# Designing a minibinder against sarcosine oxidase subunit gamma

The target is sarcosine oxidase subunit gamma from Rhodobacterales, possibly a single domain of it.

Target sequence: MTDLSLAPVVTGPSEISHGAMQLSIDAPQNITALLPHPNCLDAVNTILKSDLGLKFPAPSEVVTHDTLRLIWNGLDHALLLGTSAPLAPLAPYALLADQSGALARFTLTGPDLAEVLARLCPLDLRPTAFGPWRSARSLLGHIDALFVTSDDEGHIEIFVMRSMAQSALTELTHAMQGVAARRSAAL

Starting binder sequence: MSIDDYIISELFKKLNSPEDLKESALEVFGDPDDPSYQLLVKQLEKDPERAGYNFIQFLYYQIFG

A model of the two together, with the target as the first chain:
Amino acid sequence: MTDLSLAPVVTGPSEISHGAMQLSIDAPQNITALLPHPNCLDAVNTILKSDLGLKFPAPSEVVTHDTLRLIWNGLDHALLLGTSAPLAPLAPYALLADQSGALARFTLTGPDLAEVLARLCPLDLRPTAFGPWRSARSLLGHIDALFVTSDDEGHIEIFVMRSMAQSALTELTHAMQGVAARRSAAL
Amino acid sequence: MSIDDYIISELFKKLNSPEDLKESALEVFGDPDDPSYQLLVKQLEKDPERAGYNFIQFLYYQIFG
């Protein structure tokens, strides 16, 4: 029953297109922040491996098994996505905080991904510079964000605090519109 | 070439040294221990032309966008 956010993440549509780019927005459920206590990383890794088939991520690493992802989110901090199963065996060795519905997730898809991101993020997030299955905390305009890549080069997830979702939508929309207008002018 | 592309290219010609770019990056992040700053520095060291141009695009659009 921890299940549902009935409120919209943003005002207006949750799927937007400009030019060849698509943006979708949601507030994912079944997210747990995992922060190992000092000197407990080995115990955490044992339990992650045996129970979930995972390991605690190295800096900027995304670890996957089946439908689960464990995404590096900062020093001694990871986000576990894709399970509602109890994580009680981890509790002696790590802080566990339910983040379900606390984050807005923006999924940006399309061939102009790198150009859109270059307007908003100081990091080079192209696959040749950043790679698949990586994460980074950085800026989306002036907003603190977590950028997450996968094996799909035309696809990125961007997580922000849910309270910043409308501002993030505005920043992404402006960048997408600018890229679309530039492509139209080049025709 | 668009006017934006021209201005970005001229800015990059003036600010393409790794030292100048790192100084500008520190002004953006404010903390040399910031993981985003540290990753940007690694990118600038590995491929200063591509990472530097990307960073200049970010700066341009944040100031003038």

All structures and binding outcomes here are computational predictions, and none has been measured.

1. What happens when the starting binder takes Asp5Glu and Phe58Met together? The modelled interface deteriorates sharply. Originally, Asp5 in helix 1 forms a salt bridge with target Arg182, while Phe58 in helix 4 rests against target Leu120, Cys121 and Pro122. The candidate has no reliable placement on the target, so its contacts cannot be read. Flexible methionine may be a poor substitute for a flat ring, but either mutation could be responsible.

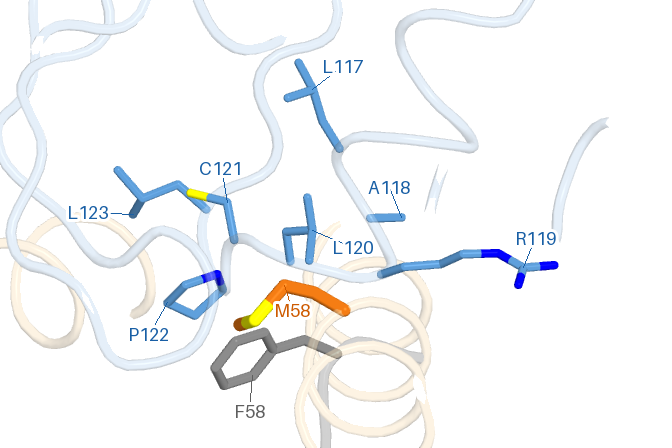
Phe58Met, overlaid on the earlier pose near target Leu120, Cys121 and Pro122, with the old side chain gray, the new one orange and target residues blue. These views use one predicted model apiece and draw its polar contacts as dashes; the text goes by what most predictions agree on, which may be fewer bonds.

2. How does Gln57Arg, in helix 4, compare with the starting design? It is expected to hurt. Arginine lies against target Ala118 just as glutamine does, so its charge gains no partner. Next door, binder Phe58 loses its backbone hydrogen bond to that same alanine, which suggests a small shift in how the helix sits. The starting design remains the incumbent.

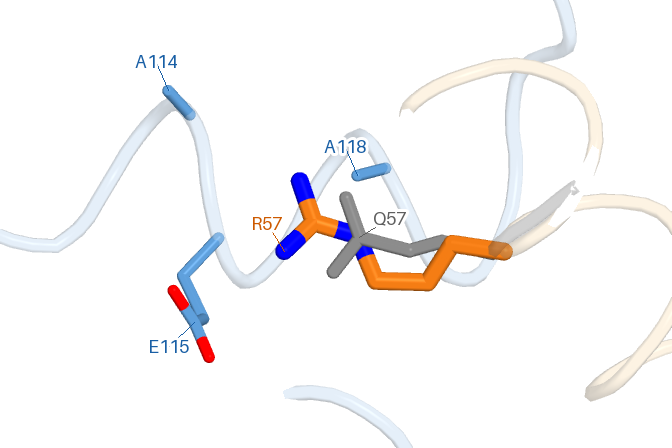
Gln57Arg beside target Ala114, Glu115 and Ala118.

3. What about Asp5Trp combined with Phe58Ile? The pair is predicted to be very harmful, and no dependable binding pose emerges. Tryptophan cannot make the salt bridge from Asp5 to target Arg182, and branched isoleucine lacks the broad face that Phe58 lays on target residues 120 to 122. Both are plausible costs, but this candidate cannot separate them.

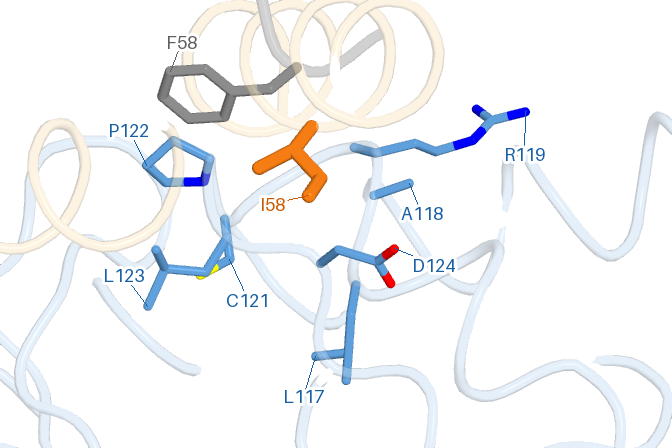
Phe58Ile, overlaid on the earlier pose near target Ala118, Cys121 and Pro122.

4. What do Leu39Lys and Gln43Lys do in helix 3? They are expected to hurt badly. In the incumbent, Leu39 sits against target Leu123 and Phe130, and Gln43 hydrogen-bonds to the backbone of target Asp124. With both lysines, the binder finds no convincing position. Placing charge against a hydrophobic patch is a likely cost, though neither mutation is tested alone.

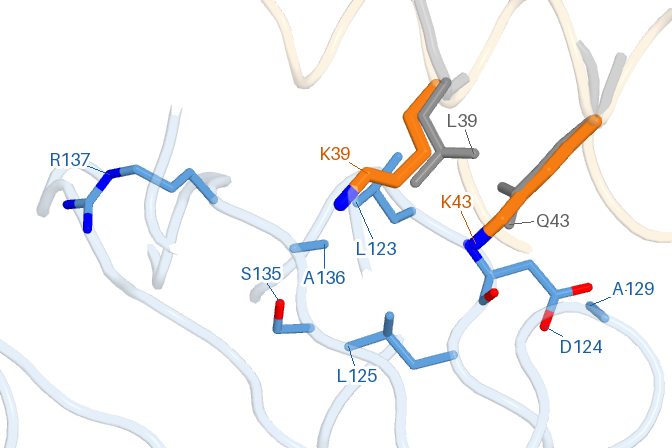
Leu39Lys and Gln43Lys, overlaid on the earlier pose near target Leu123, Asp124 and Arg137.

5. What is the effect of Ser36Ala, also in helix 3? The modelled interface improves. Serine touches and hydrogen-bonds to target Ser138, whereas alanine keeps only the touch, so the contacts do not explain the gain. Alanine favors helices and has no hydroxyl to strip of water, which may outweigh the lost bond. This candidate becomes the incumbent, carrying Ala36 forward.

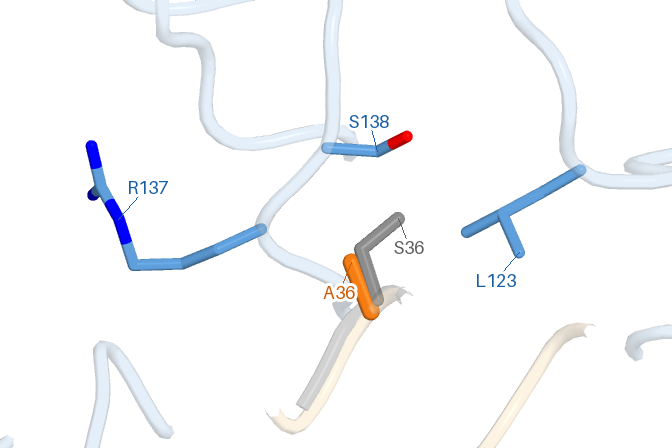
Ser36Ala beside target Leu123, Arg137 and Ser138.

6. How do Leu44Ile and Phe58Tyr fare together? They are predicted to be helpful. Binder position 44, in helix 3, has no lasting contact with the target before or after. Tyr58 keeps phenylalanine's contacts and also reaches target Gly141, hydrogen-bonding to its backbone. Meanwhile, binder Arg50 loses a hydrogen bond to target Arg126, and binder Asn54 leaves target Ala118. The new hydroxyl is an attractive explanation, though this pairing cannot establish it. Both mutations join the incumbent.

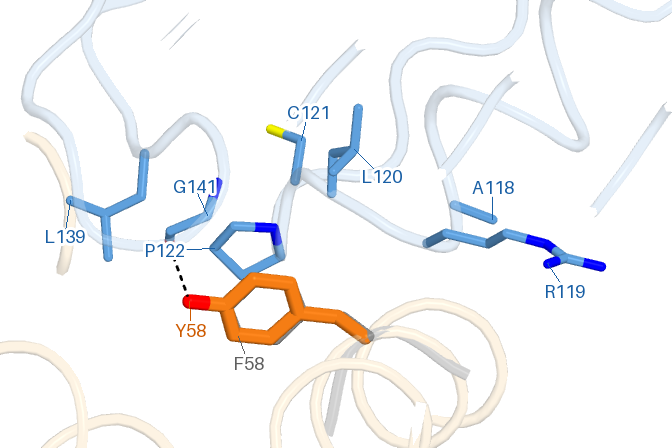
Phe58Tyr among target Ala118, Leu120, Cys121, Pro122 and Gly141.

7. What does Gln57Arg do in this updated binder? Once again it is expected to hurt. Glutamine only grazes target Ala118, while arginine makes fuller contact but brings its positive charge near target Arg126. Repulsion may contribute here, although it does not appear in candidate 2 and so cannot account for both results. The incumbent keeps Gln57.

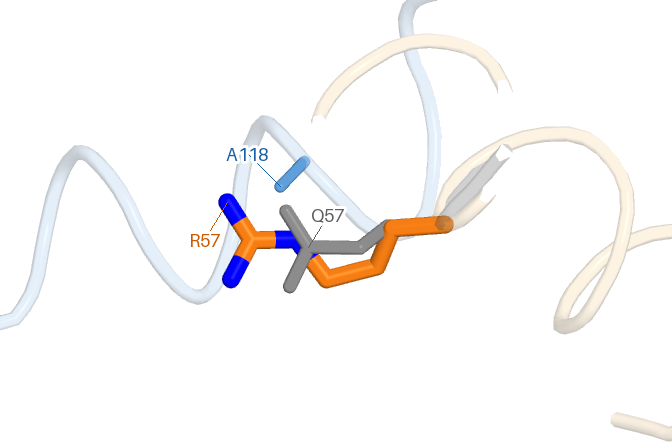
Gln57Arg beside target Ala118.

8. What follows from Asn54Asp in helix 4? The modelled interface deteriorates severely. Asparagine hydrogen-bonds to the backbone of target Pro122 and Leu123 and rests on target Asp124. Aspartate loses those bonds and puts a negative charge beside Asp124, although it gains a salt bridge with target Arg126. The likely reading is that the bridge cannot pay for an acid next to another acid and a run of backbone carbonyls.

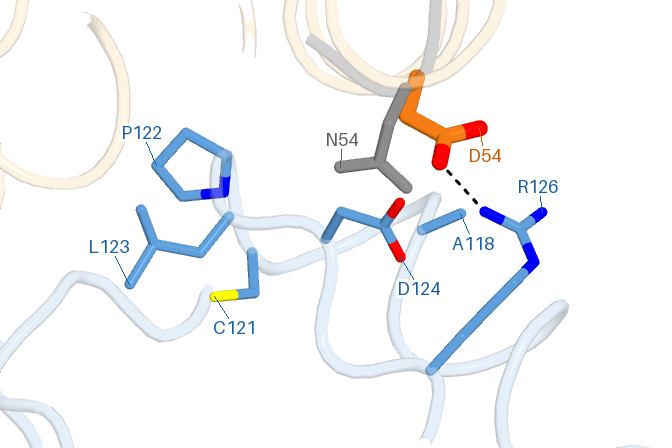
Asn54Asp near target Pro122, Leu123, Asp124 and Arg126.

9. How does the binder respond to Gln57Phe? This mutation is predicted to be strongly harmful. Where glutamine just brushes target Ala118, the ring presses against both Ala118 and Arg119, so the added contact does not explain the result. Taken with the arginine candidates, it suggests that this position accommodates larger side chains poorly.

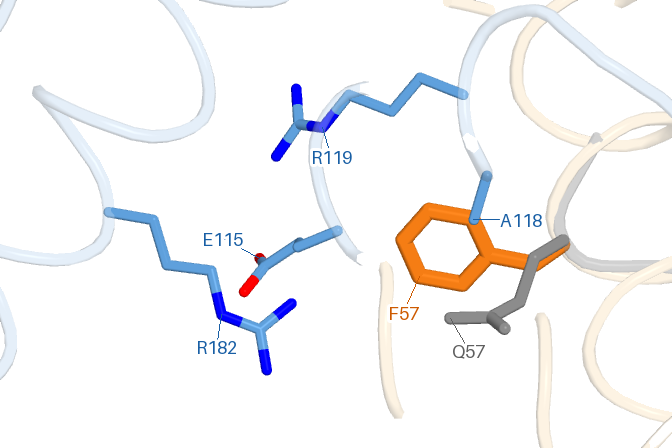
Gln57Phe near target Glu115, Ala118, Arg119 and Arg182.

10. What comes of Ala36Asp? It is expected to hurt a great deal. Alanine skims target Arg137 and Ser138. Aspartate lies against Arg137, but no salt bridge forms despite the opposite charges. It probably pays for partly burying its carboxylate and gets little back, so Ala36 stays.

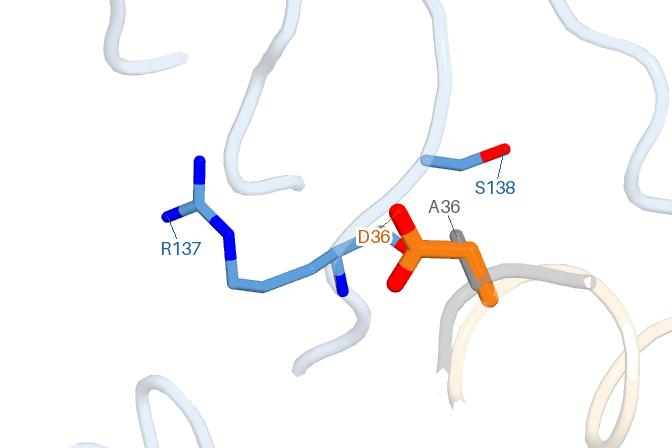
Ala36Asp beside target Arg137 and Ser138.

11. What does Phe55Thr do in helix 4? The modelled interface deteriorates markedly. The phenylalanine ring lies on target Pro122, which threonine hardly reaches, and a new hydrogen bond from binder Asn54 to the backbone of target Cys121 does not compensate. Aromatic rings stack well on proline, so losing that cover is a likely cause. Threonine may also support the binder's helix less well.

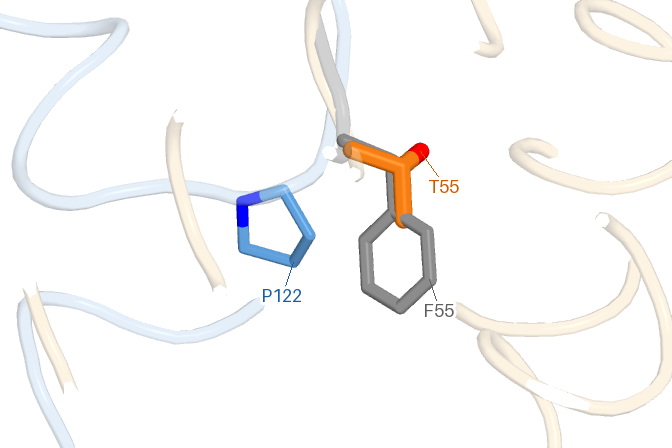
Phe55Thr beside target Pro122.

12. How does Gln62Glu, near the end of helix 4, turn out? It is predicted to be harmful. Both side chains touch target Gly141 and hydrogen-bond to target His142, but only glutamine can donate a hydrogen bond to the backbone of target Arg119. Glutamate also sits near the like charge of target Glu171, and binder Arg50 loses a salt bridge with target Asp124. The neutral amide appears to suit this spot better and is retained.

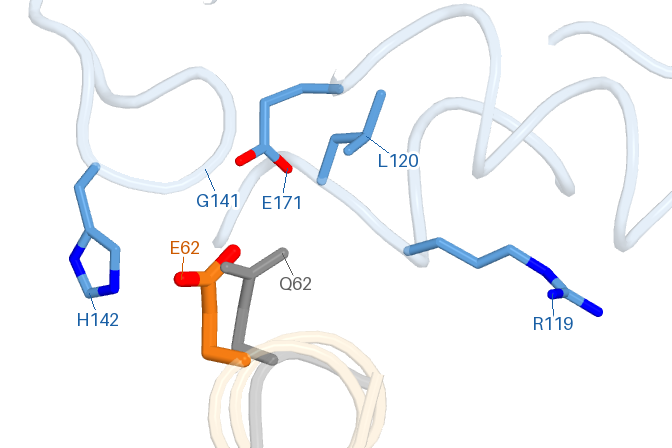
Gln62Glu among target Arg119, Gly141, His142 and Glu171.

13. What happens with Tyr58Phe, leaving Ile44 in place? The reversal is expected to hurt. Phenylalanine preserves the backbone bond to target Ala118 and the packing on target residues 120 to 122, but loses both the contact and the hydrogen bond with target Gly141. Binder Gln62 also loses its bond to target His142. Because only the hydroxyl is removed, this candidate supports a role for it in the gain from candidate 6. Tyr58 remains.

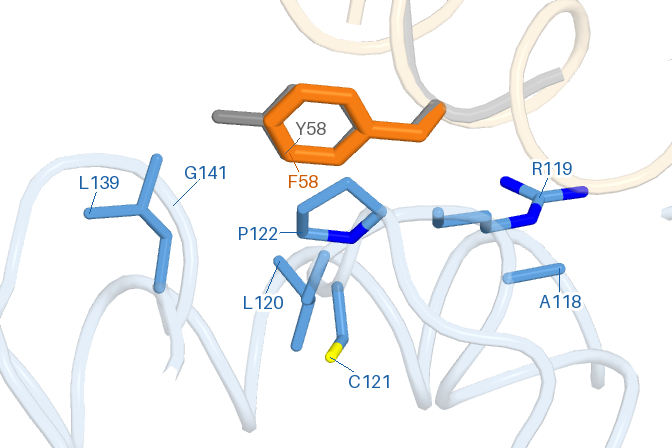
Tyr58Phe among target Ala118, Leu120, Cys121, Pro122 and Gly141.

14. What is the outcome of Leu40Pro in helix 3? It is predicted to be highly harmful. Leucine and proline both touch target Pro122 and Leu123, so the contacts offer no explanation. Proline lacks the backbone NH that a helix uses for hydrogen bonding, and it may distort the stretch that presents binder Leu39 and Gln43 to the target.

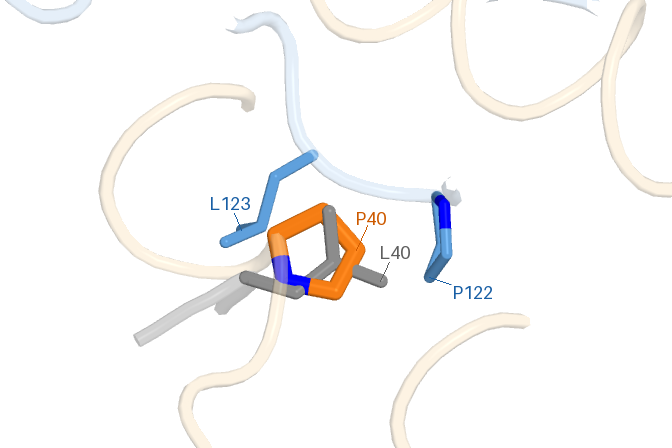
Leu40Pro beside target Pro122 and Leu123.

15. How does Ser24Leu in helix 2 affect the design? The modelled interface improves. Neither serine nor leucine makes sustained contact with the target, so the contacts leave the result unexplained. Leucine might stabilize the helix or its packing within the binder, indirectly steadying the binding face. The candidate becomes the incumbent, with Leu24 carried forward.

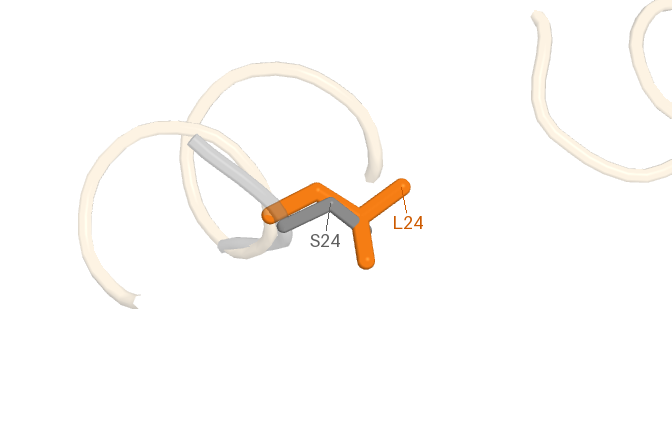
Ser24Leu, with no target residue near enough to be drawn.

16. What do Leu40Val and Gln43Phe do together? They are expected to hurt. The shorter valine keeps target Pro122 but loses Leu123. Phe43 retains contact with target Leu123 and Asp124 and adds Phe130, but gives up glutamine's hydrogen bond to the Asp124 backbone. Elsewhere, binder Phe29 leaves target Pro122, while binder Asn54 gains a bond to the target's Cys121 backbone. The losses seem to outweigh the gains, though neither mutation can be singled out.

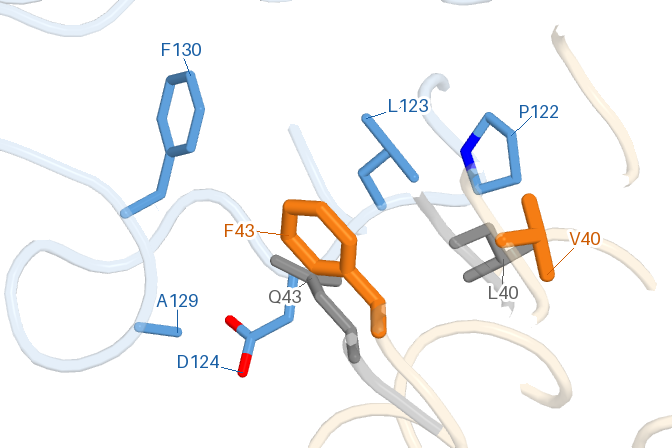
Leu40Val and Gln43Phe near target Pro122, Leu123, Asp124 and Phe130.

17. What about Phe29Met with Ala36Val? The modelled interface deteriorates greatly. Phe29, in helix 2, spans target Pro122 and Leu139, whereas methionine touches only Pro122. Valine presses on target Ser138, which alanine merely skims. Binder Leu40 comes away from target Pro122 and Leu123, although binder Asn54 and Gln57 gain contact with target Ala118, and Asn54 bonds to the target's Cys121 backbone. The binder may be tilting off the hydrophobic patch, and either mutation could cause that.

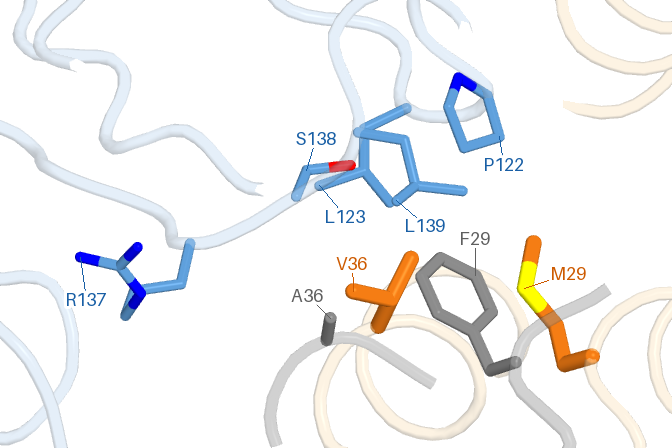
Phe29Met and Ala36Val near target Pro122, Leu123, Ser138 and Leu139.

18. How do Leu39Ala and Asn54Leu compare with the incumbent? Together they are predicted to be harmless, with no clear gain. Ala39 still touches target Leu123, and Leu54 rests on target Asp124 without asparagine's backbone bonds. Binder Pro35 and Ala36 settle against target Arg137, while binder Phe29, Leu40 and Tyr58 lose some of their hold. These shifts may offset one another. The result suggests that the bonds from Asn54 can be spared, pointing toward charge as the problem in candidate 8. The incumbent is unchanged.

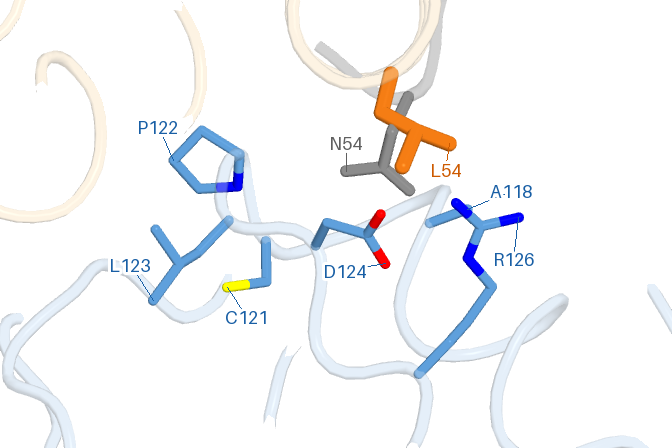
Asn54Leu near target Pro122, Leu123, Asp124 and Arg126.

The best design overall is candidate 15, which carries Ser24Leu, Ser36Ala, Leu44Ile and Phe58Tyr. Its interface is modelled with confidence and is predicted to be much better than that of the starting binder.

Final binder sequence: MSIDDYIISELFKKLNSPEDLKELALEVFGDPDDPAYQLLVKQIEKDPERAGYNFIQYLYYQIFG

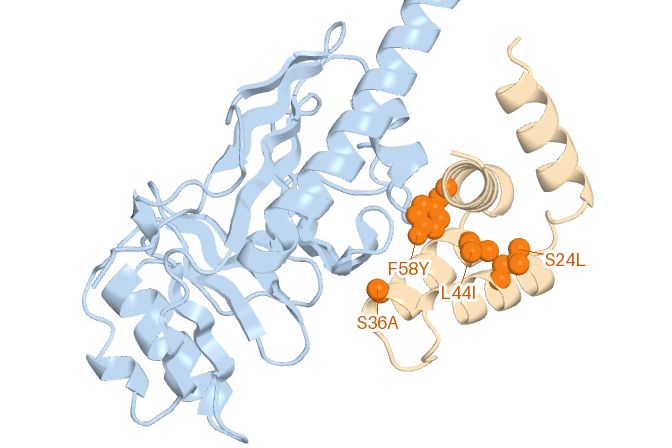
The whole final complex, with the target pale blue, the binder pale orange and side chains that differ from the start as orange spheres.

What does this target want from a binder? The predictions favor hydrophobic cover over the target's loop at Pro122 and Leu123, supplied by binder Phe29, Leu39, Leu40, Phe55 and Tyr58. The clearest cases are an aromatic ring at 55 and tyrosine at 58, whose hydroxyl reaches the backbone of target Gly141. Position 39 tolerates alanine, at least alongside Leu54.

Around that patch, they favor neutral side chains that can bond to the target's backbone: Gln62 at Arg119, Gln43 at Asp124, and Asn54 at Pro122 and Leu123, though the last may be replaceable. Small alanine is preferred at binder position 36, glutamine over bulkier residues at 57, and leucine over serine at 24, away from the interface. Binder Asp5 keeps its salt bridge with target Arg182, Tyr61 rests on target Arg119, and Arg50 hydrogen-bonds to target Thr128, but none is tested alone.

The predictions disfavor acids at binder positions 36, 54 and 62, even with a target arginine nearby, as well as arginine or phenylalanine at 57, threonine at 55, proline at 40, and paired lysines at 39 and 43.